Researcher: The target is a histidine phosphatase family protein from Chloroflexota, possibly one domain of it.

Target sequence: MKYISIWRHAKAERPETYANDYDRPLTERGQRDAQRMSAILTRLDPAIDLIVSSPAARTAQTTQALVAQLARPIDPQWHAAAYLAAADTLLDMLKALPDDVAHVVLVGHNPGMEELVSGLCGATPEDVFVRMPTAALAHVTVDASHWSMVRWGAGQLRLLLTPKILR

The starting minibinder, 76 residues long: MDVAEAYYRLYVKAMRAAQRIAHEEGLSIEEASRLLIAVVRAMMILGKKLPKKYGDEFLERRKKYPKLFDDLDDDD

Here is the predicted structure of the unmutated complex.
């Protein structure tokens, strides 16, 4: 069984106030929401083995809110390829994971995040039926012994939470 | 307004209502999640019976300009 926590970054500052999209940070509300969602992630079973994150400021700040709450430290893997990545790229990243990883947290951006969840739990990423607002968490399981066996339609949506649920 | 637009408005309203009900009824995290998943699955079934609002041209735009879709403020 492979466990995939698909996590969209929390609310970021508006793009019109930043020349470089990469540097847009979380709002104060986004910071609080990232902390609330992190508390859920730390309680999932099995425990998190790996964190893979886009290195943009908004995804890094979201990821660091989780890291700060972990009982056992995990150094995130920062992948530039995850920045605004398409769902196919994200799937390829999952398929390349070491097989001793049971539970990965993937922190990234829309539309790739909601397309990844929809594709894993449905038929294709283009048939987007799972909406992923900022900070939303989708926990997906795949009945596979190897990450290379993860494919579209192979997932089951086990948990879907938004920050509104926790406020 | 056409049916595809009405579907997306219904989706948003259903998810907001489910979140509000989960809070007001004091549902556990697990119960609230099951409610959201049930809404998503019901809306998926309904959406497959309706004309798609988004065609191939829109989906290619999401791939080409993902920044526009990541910038959307989805909080009410």
């Amino acid at each position: 069984m492979k466990y995939i926590s698909i996590w969209r970054h929390a609310k970021a500052e508006r793009p019109e106030t930043y020349a470089n999209d990469y540097d847009r940070p979380l709002t104060e509300r986004g910071q609080r929401d990232a902390q609330r969602m992190s508390a859920i992630l730390t309680r999932l079973d099995p425990a998190i083995d790996l964190i893979v994150s886009s290195p943009a400021a908004r995804t890094a700040q979201t990821t660091q809110a989780l890291v700060a709450q972990l009982a056992r430290p995990i150094d995130p893997q920062w992948h530039a390829a995850a920045y605004l990545a398409a769902a196919d790229t994200l799937l390829d990243m999952l398929k390349a994971l070491p097989d001793d990883v049971a539970h990965v947290v993937l922190v990234g951006h829309n539309p790739g995040m909601e397309e990844l969840v929809s594709g894993l739990c449905g038929a294709t990423p283009e048939d987007v039926f799972v909406r992923m607002p900022t900070a939303a968490l989708a926990h997906v399981t795949v009945d596979a012994s190897h990450w290379s066996m993860v494919r579209w339609g192979a997932g089951q949506l086990r948990l879907l939470l938004t920050p509104k649920i926790l406020r | 307004m056409d049916v595809a637009e009405a579907y997306y408005r219904l989706y948003v309203k259903a998810m907001r209502a489910a979140q509000r009900i989960a809070h007001e009824e004091g549902l556990s995290i697990e119960e609230a999640s099951r409610l959201l998943i049930a809404v998503v699955r019901a809306m998926m079934i309904l959406g497959k019976k309706l004309p798609k609002k988004y065609g191939d041209e829109f989906l290619e735009r999401r791939k080409k300009y993902p920044k526009l879709f990541d910038d959307l403020d989805d909080d009410d």

Where does it sit?

Modeller: Its first two helices cover the target's Leu157 to Leu161 strand, nearby Ile165 and the Phe129 loop. Its third helix reaches toward the target's Arg8 and His9. All structures and binding outcomes here are computed, not measured. Each round mutates the reference, the best design so far.

Researcher: What happens with Val40 to Thr and Arg62 to Leu?

Modeller: Predicted binding is reduced. In helix 2, Thr40 keeps the target's Val130 but loses Phe129. In helix 3, Leu62 gives up salt bridges to the target's Glu114 and Glu115 and meets Phe129 as the binder shifts. Either mutation could be responsible.

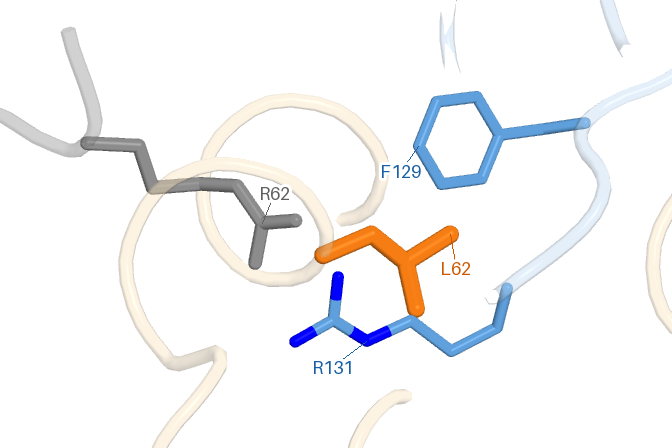
Arg62 to Leu near target Phe129 and Arg131, with the old side chain gray, the new orange and the target's residues blue. Each close-up shows one of several predicted models, with close polar atoms joined by dashes; the text counts only contacts that most of the models share.

Researcher: And Arg16 to Asp with Val40 to Asp?

Modeller: Predicted binding is greatly reduced, and the binder cannot be placed reliably. Arg16 sat near the target's like-charged Lys164, but any relief is probably outweighed by putting a charge where Val40 met the target's hydrophobic Phe129 and Val130.

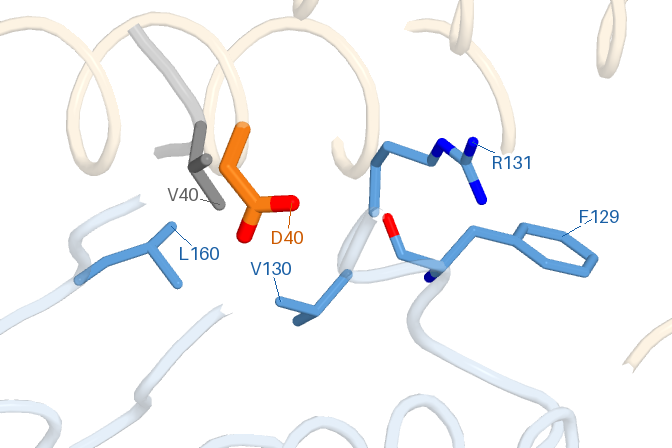
Val40 to Asp beside target Phe129, Val130 and Leu160.

Researcher: What about Ser33 to Phe and Asp70 to Asn?

Modeller: They sharply reduce predicted binding, leaving no dependable structure. Ser33, in helix 2, hydrogen-bonded to the target's Leu160 backbone, which a phenylalanine side chain cannot do. Asp70 formed salt bridges with the target's Arg8 and Arg58, which need its charge.

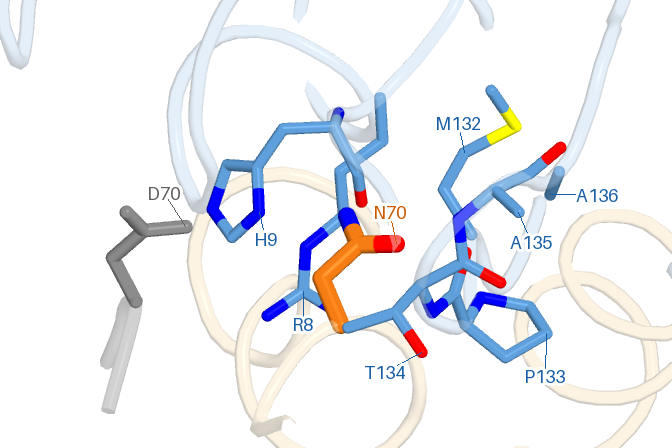
Asp70 to Asn, overlaid on the reference pose, near target Arg8 and His9.

Researcher: How do Leu36 to Met and Asp73 to Lys fare?

Modeller: Modelled binding is reduced. Met36 retains leucine's contacts with the target's Leu160 and Ile165. Lys73 loses the salt bridge to the target's Lys11, and binder Asp75 loses its bridge to Arg167. The charge reversal or methionine's different shape could explain it.

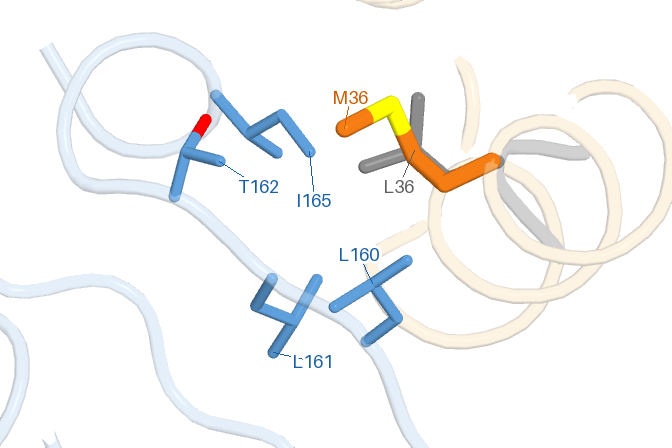
Leu36 to Met beside target Leu160 and Ile165.

Researcher: Take Gln19 to Thr, Ser33 to Trp and Leu36 to Tyr.

Modeller: Predicted binding is greatly reduced, with no trustworthy placement. Gln19, in helix 1, hydrogen-bonded to the target's Thr162, while Ser33 and Leu36 lay against its strand. Two large rings plausibly crowd that surface.

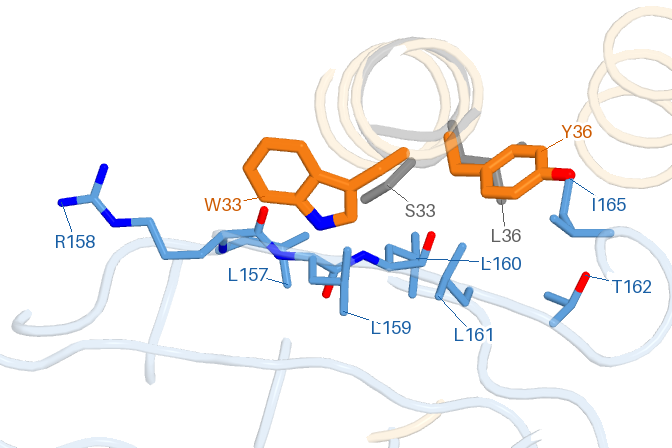
Ser33 to Trp and Leu36 to Tyr, overlaid on the reference pose, along target Leu157 to Thr162.

Researcher: What of Ile37 to Tyr, Leu59 to Pro and Asp74 to Ser?

Modeller: This round strongly reduces predicted binding, and the arrangement becomes uncertain. The original residues touched the target's Leu157 and Leu159, Glu126, and Pro133, respectively. Tyrosine may be too bulky, and proline may disrupt helix 3.

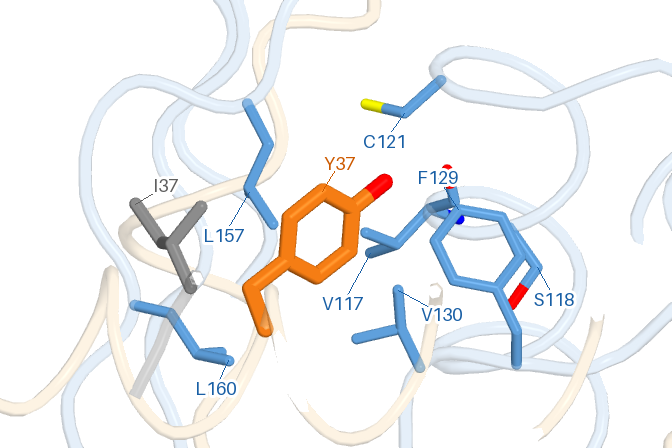
Ile37 to Tyr, overlaid on the reference pose, near target Val130, Leu157 and Leu160.

Researcher: And Ser33 to Tyr with Asp74 to Tyr?

Modeller: Computed binding is greatly reduced, without a credible complex. Another ring replacing serine against the target's Leu159 and Leu161 suggests limited room, though the change at Asp74, beside the target's Pro133, may contribute.

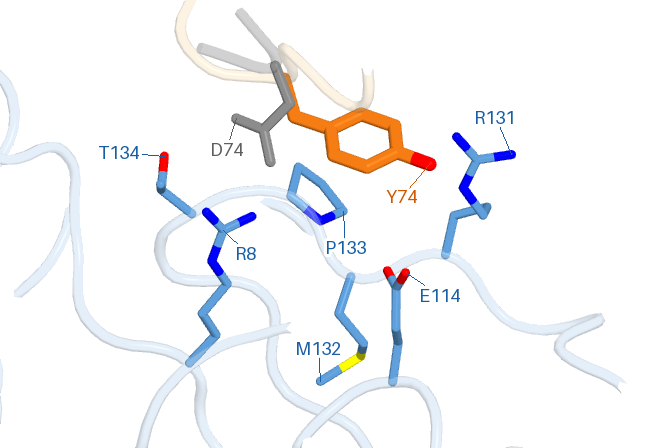
Asp74 to Tyr near target Arg131 and Pro133.

Researcher: What follows from Lys67 to Arg, Asp70 to Tyr and Asp75 to Gln?

Modeller: Predicted binding is essentially unchanged, so the reference stays. The binder shifts and all three positions lose steady contact, including salt bridges to the target's Arg8, Arg58, Arg29 and Arg167. That polar network apparently adds little.

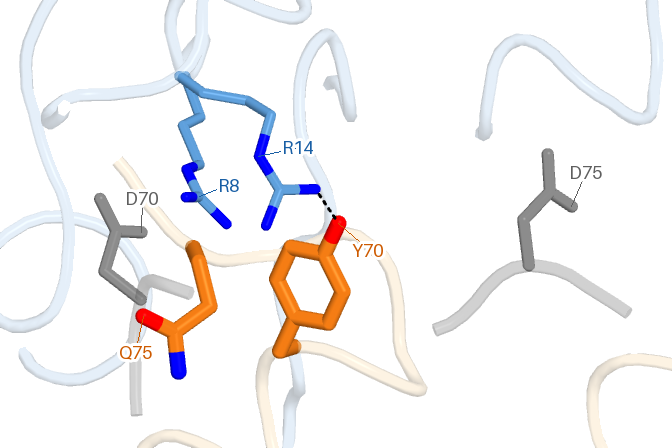
Asp70 to Tyr and Asp75 to Gln near target Arg8 and Arg14, with the old binder overlaid on the new pose.

Researcher: How about Ile37 to Gln and Asp71 to Lys?

Modeller: They leave predicted binding about unchanged and are not kept. Gln37 still touches the target's Leu157 and trades Leu159 for a hydrogen bond to the Arg158 backbone, perhaps an even exchange. Lys71 loses the salt bridge to the target's Arg24.

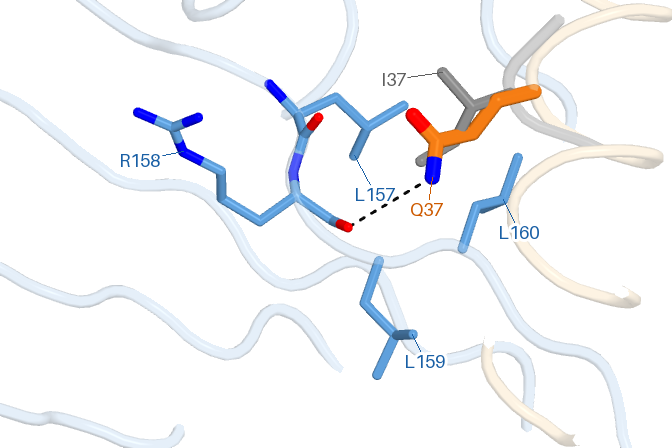
Ile37 to Gln beside target Leu157 and Arg158.

Researcher: And Arg41 to Leu with Asp74 to Glu?

Modeller: Predicted binding is greatly reduced, and no reliable placement emerges. Arg41 only grazed the target's Leu157, and Asp74 rested against Pro133. These contacts do not explain so large a loss.

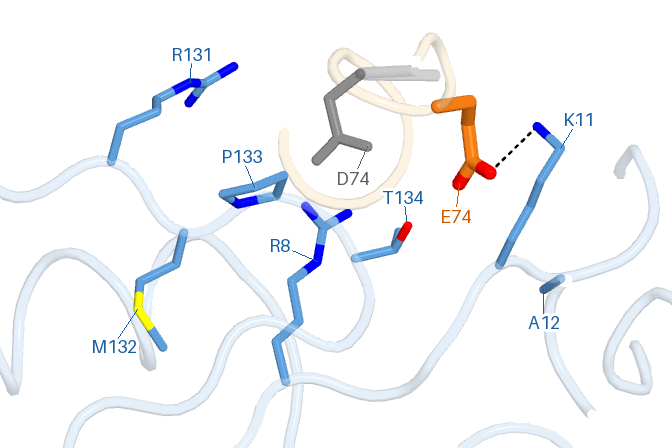
Asp74 to Glu near target Lys11 and Pro133.

Researcher: What do Tyr11 to Lys and Lys67 to Asp do?

Modeller: They greatly reduce modelled binding and leave the geometry unresolved. Tyr11, in helix 1, lay against the target's Phe129 and Arg131 and hydrogen-bonded to their backbones, a double role lysine probably cannot fill. Asp67 might also repel the target's Asp21.

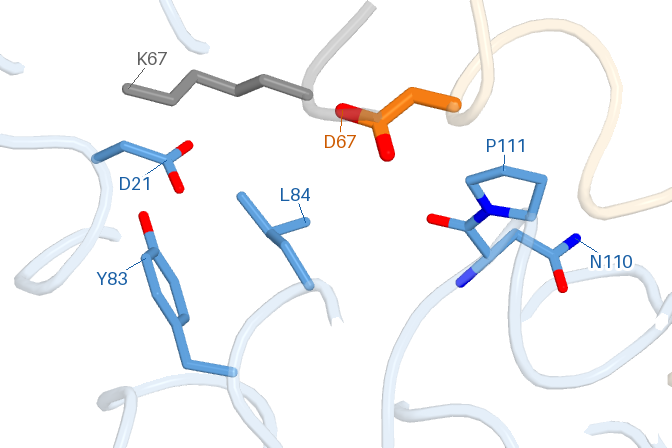
Lys67 to Asp, overlaid on the reference pose, near target Asp21 and Leu84.

Researcher: What about Arg62 to Tyr and Phe69 to Ile?

Modeller: Predicted binding is improved, making this the reference. As the binder shifts, both positions leave the target's Pro111 for Arg131, and Ile69 also meets Pro133. This packing seems to outweigh Arg62's lost salt bridges, though neither mutation can be credited alone.

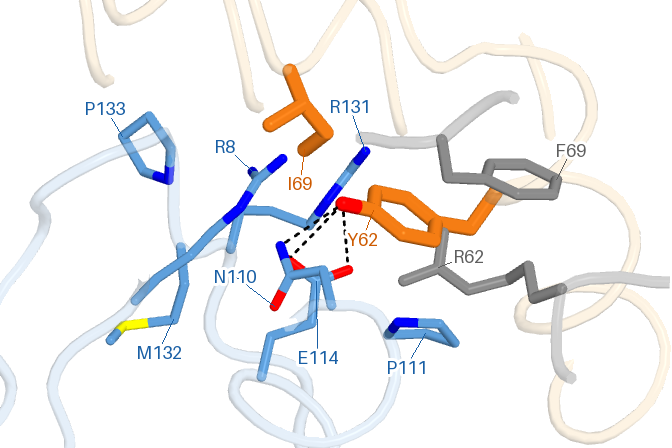
Arg62 to Tyr and Phe69 to Ile near target Arg131 and Pro133, with the old binder overlaid on the new pose.

Researcher: And Tyr11 to Lys with Tyr62 to Leu?

Modeller: Predicted binding is sharply reduced, with the binder's position uncertain. Both rings leaned on the target's Arg131. Lys11 has now featured in two large losses, suggesting that Tyr11 matters, although neither round isolates it.

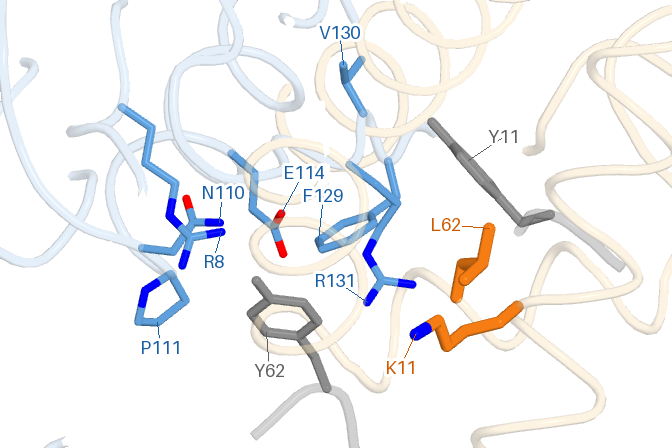
Tyr11 to Lys and Tyr62 to Leu, overlaid on the reference pose, near target Phe129 and Arg131.

Researcher: How do Ser33 to Phe and Leu36 to Phe fare?

Modeller: The pair greatly reduces computed binding and yields no dependable complex. Serine's hydrogen bond to the target's Leu160 is no longer possible, and the rings likely overfill the space along Leu159, Leu161 and Ile165.

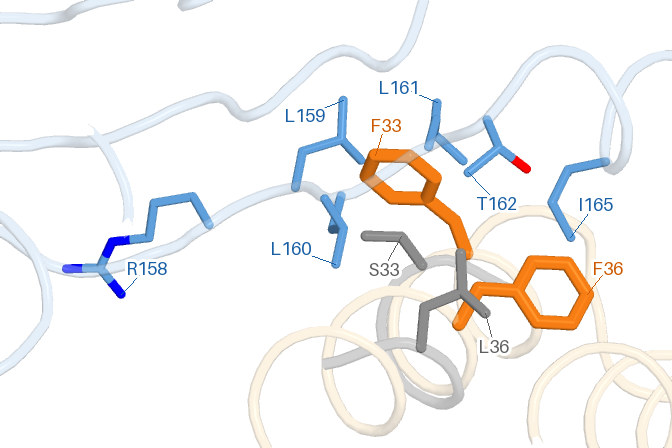
Ser33 to Phe and Leu36 to Phe, overlaid on the reference pose, near target Leu160 and Ile165.

Researcher: Take Gln19 to Lys, Val40 to Phe and Ile69 to Tyr.

Modeller: Predicted binding is strongly reduced, and the fit cannot be settled. Lys19 may repel the target's Lys164, while rings may crowd the places where Val40 met the target's Val130 and Ile69 met its Arg131 and Pro133.

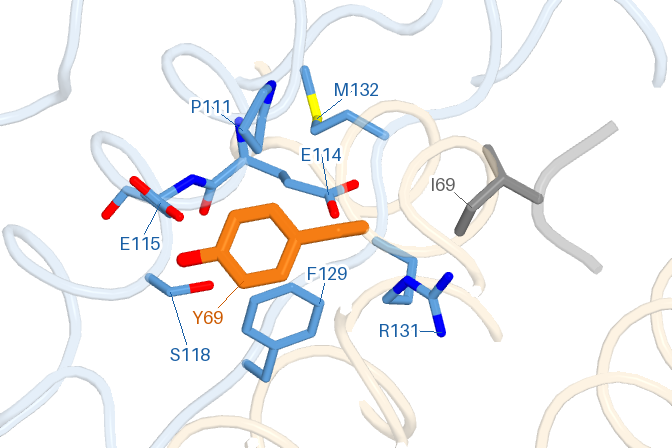
Ile69 to Tyr, overlaid on the reference pose, near target Glu114 and Arg131.

Researcher: What happens with His23 to Arg and Pro51 to Arg?

Modeller: Predicted binding is greatly improved, and both mutations join the reference. In helix 1, His23 hydrogen-bonded to the target's Arg167 backbone; Arg23 bonds to the Lys164 backbone and lies against Arg167. Pro51 had no steady contact, whereas Arg51 forms a salt bridge with the target's Asp127. Removing proline may also stabilize helix 2, and binder Tyr7 and Tyr62 gain contact with the target's Phe129.

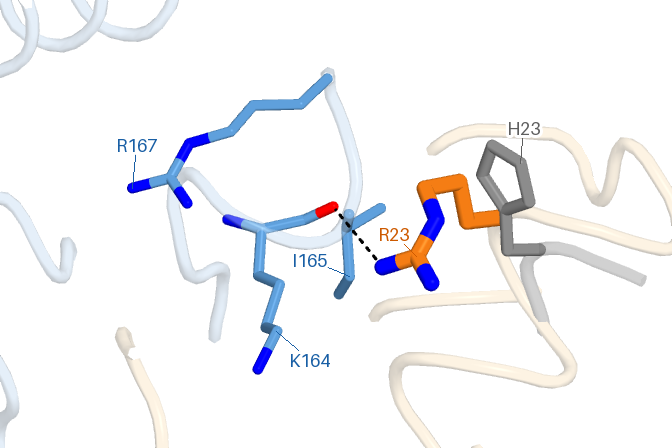
His23 to Arg beside target Lys164, Ile165 and Arg167.

Researcher: And Gln19 to Glu, Met44 to Thr and Pro66 to Lys?

Modeller: Together they improve predicted binding and are carried forward. Glu19 keeps the hydrogen bond to the target's Thr162, and its charge may suit Lys164. Thr44 swaps packing against the target's Phe129 for a bond to its backbone. Pro66 only brushed the target's Arg131, while Lys66 forms a salt bridge with Glu114. The binder also shifts, losing Arg51's bridge to the target's Asp127, so the credit cannot be divided.

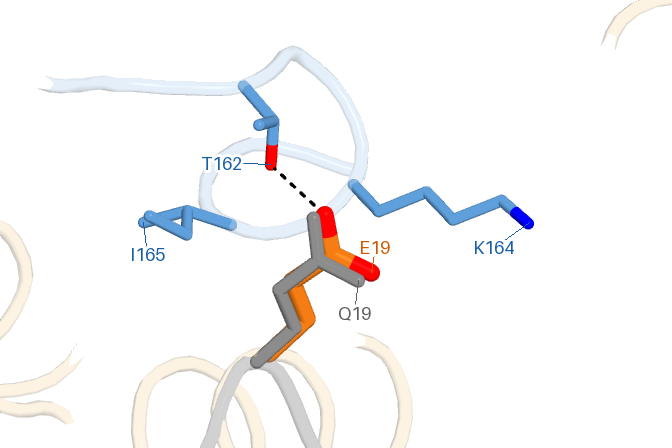
Gln19 to Glu beside target Thr162, Lys164 and Ile165.

Researcher: What about Ala32 to Leu, Leu36 to Gln and Lys66 to Leu?

Modeller: Predicted binding is greatly reduced. Leu32 still touches the target's Ile165, but Gln36 only skims Leu160, where leucine engaged Leu160, Leu161 and Ile165. Leu66 loses the bridge to the target's Glu114. Both losses plausibly contribute.

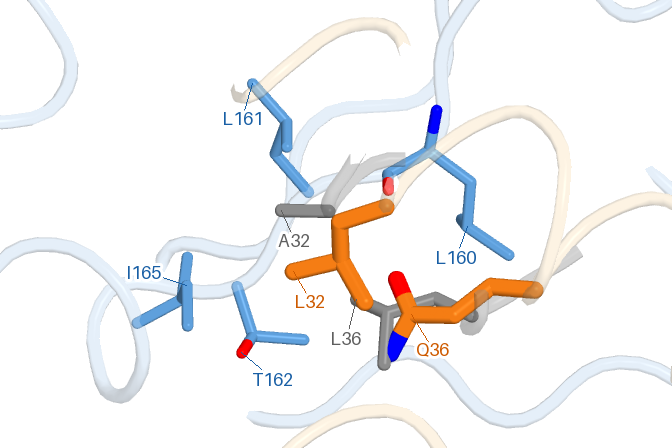
Leu36 to Gln and Ala32 to Leu near target Leu160, Leu161 and Ile165.

Researcher: Which design ranks best overall?

Modeller: The one carrying Glu19, Arg23, Thr44, Arg51, Tyr62, Lys66 and Ile69. Its predicted binding is greatly improved over the start, and its interface is modelled with confidence.

Its sequence: MDVAEAYYRLYVKAMRAAERIAREEGLSIEEASRLLIAVVRAMTILGKKLRKKYGDEFLERYKKYKKLIDDLDDDD

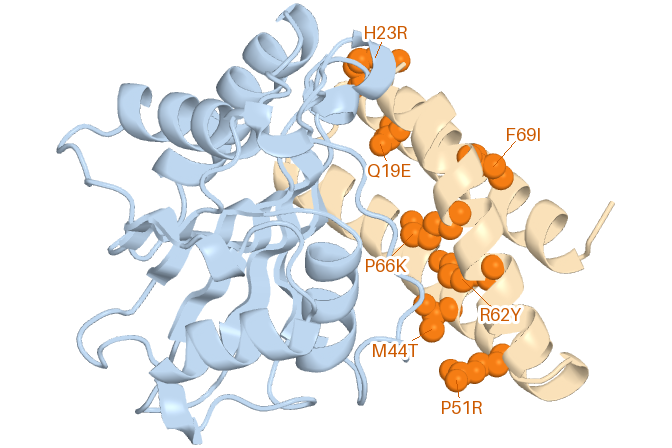
The final complex, with the target pale blue, the binder pale orange and side chains that differ from the start as orange spheres.

Researcher: So what does this target want from a binder?

Modeller: Mutations came in groups, so individual preferences are inferred. Along the target's leucine-rich strand, Ile165 and Val130, the predictions favor a compact helix 2 face: small, hydrogen-bonding Ser33 with aliphatic Leu36 and Val40. Position 37 appears to accept isoleucine or glutamine.

At the target's Phe129 to Arg131 loop, they favor binder aromatics, notably Tyr11 and Tyr62, and a backbone hydrogen bond from Thr44. Around the edge, they favor Glu19 and Arg23 bonding to the target's Thr162 and Lys164, and positive side chains at binder positions 48, 51, 63 and 66 facing the target's Asp127, Glu126 and Glu114. The salt bridges of binder Asp70, Asp71 and Asp75 look dispensable.

The predictions disfavor rings at binder positions 33, 36, 37 and 40, polar replacements for Leu36 or Val40, and lysine in place of Tyr11.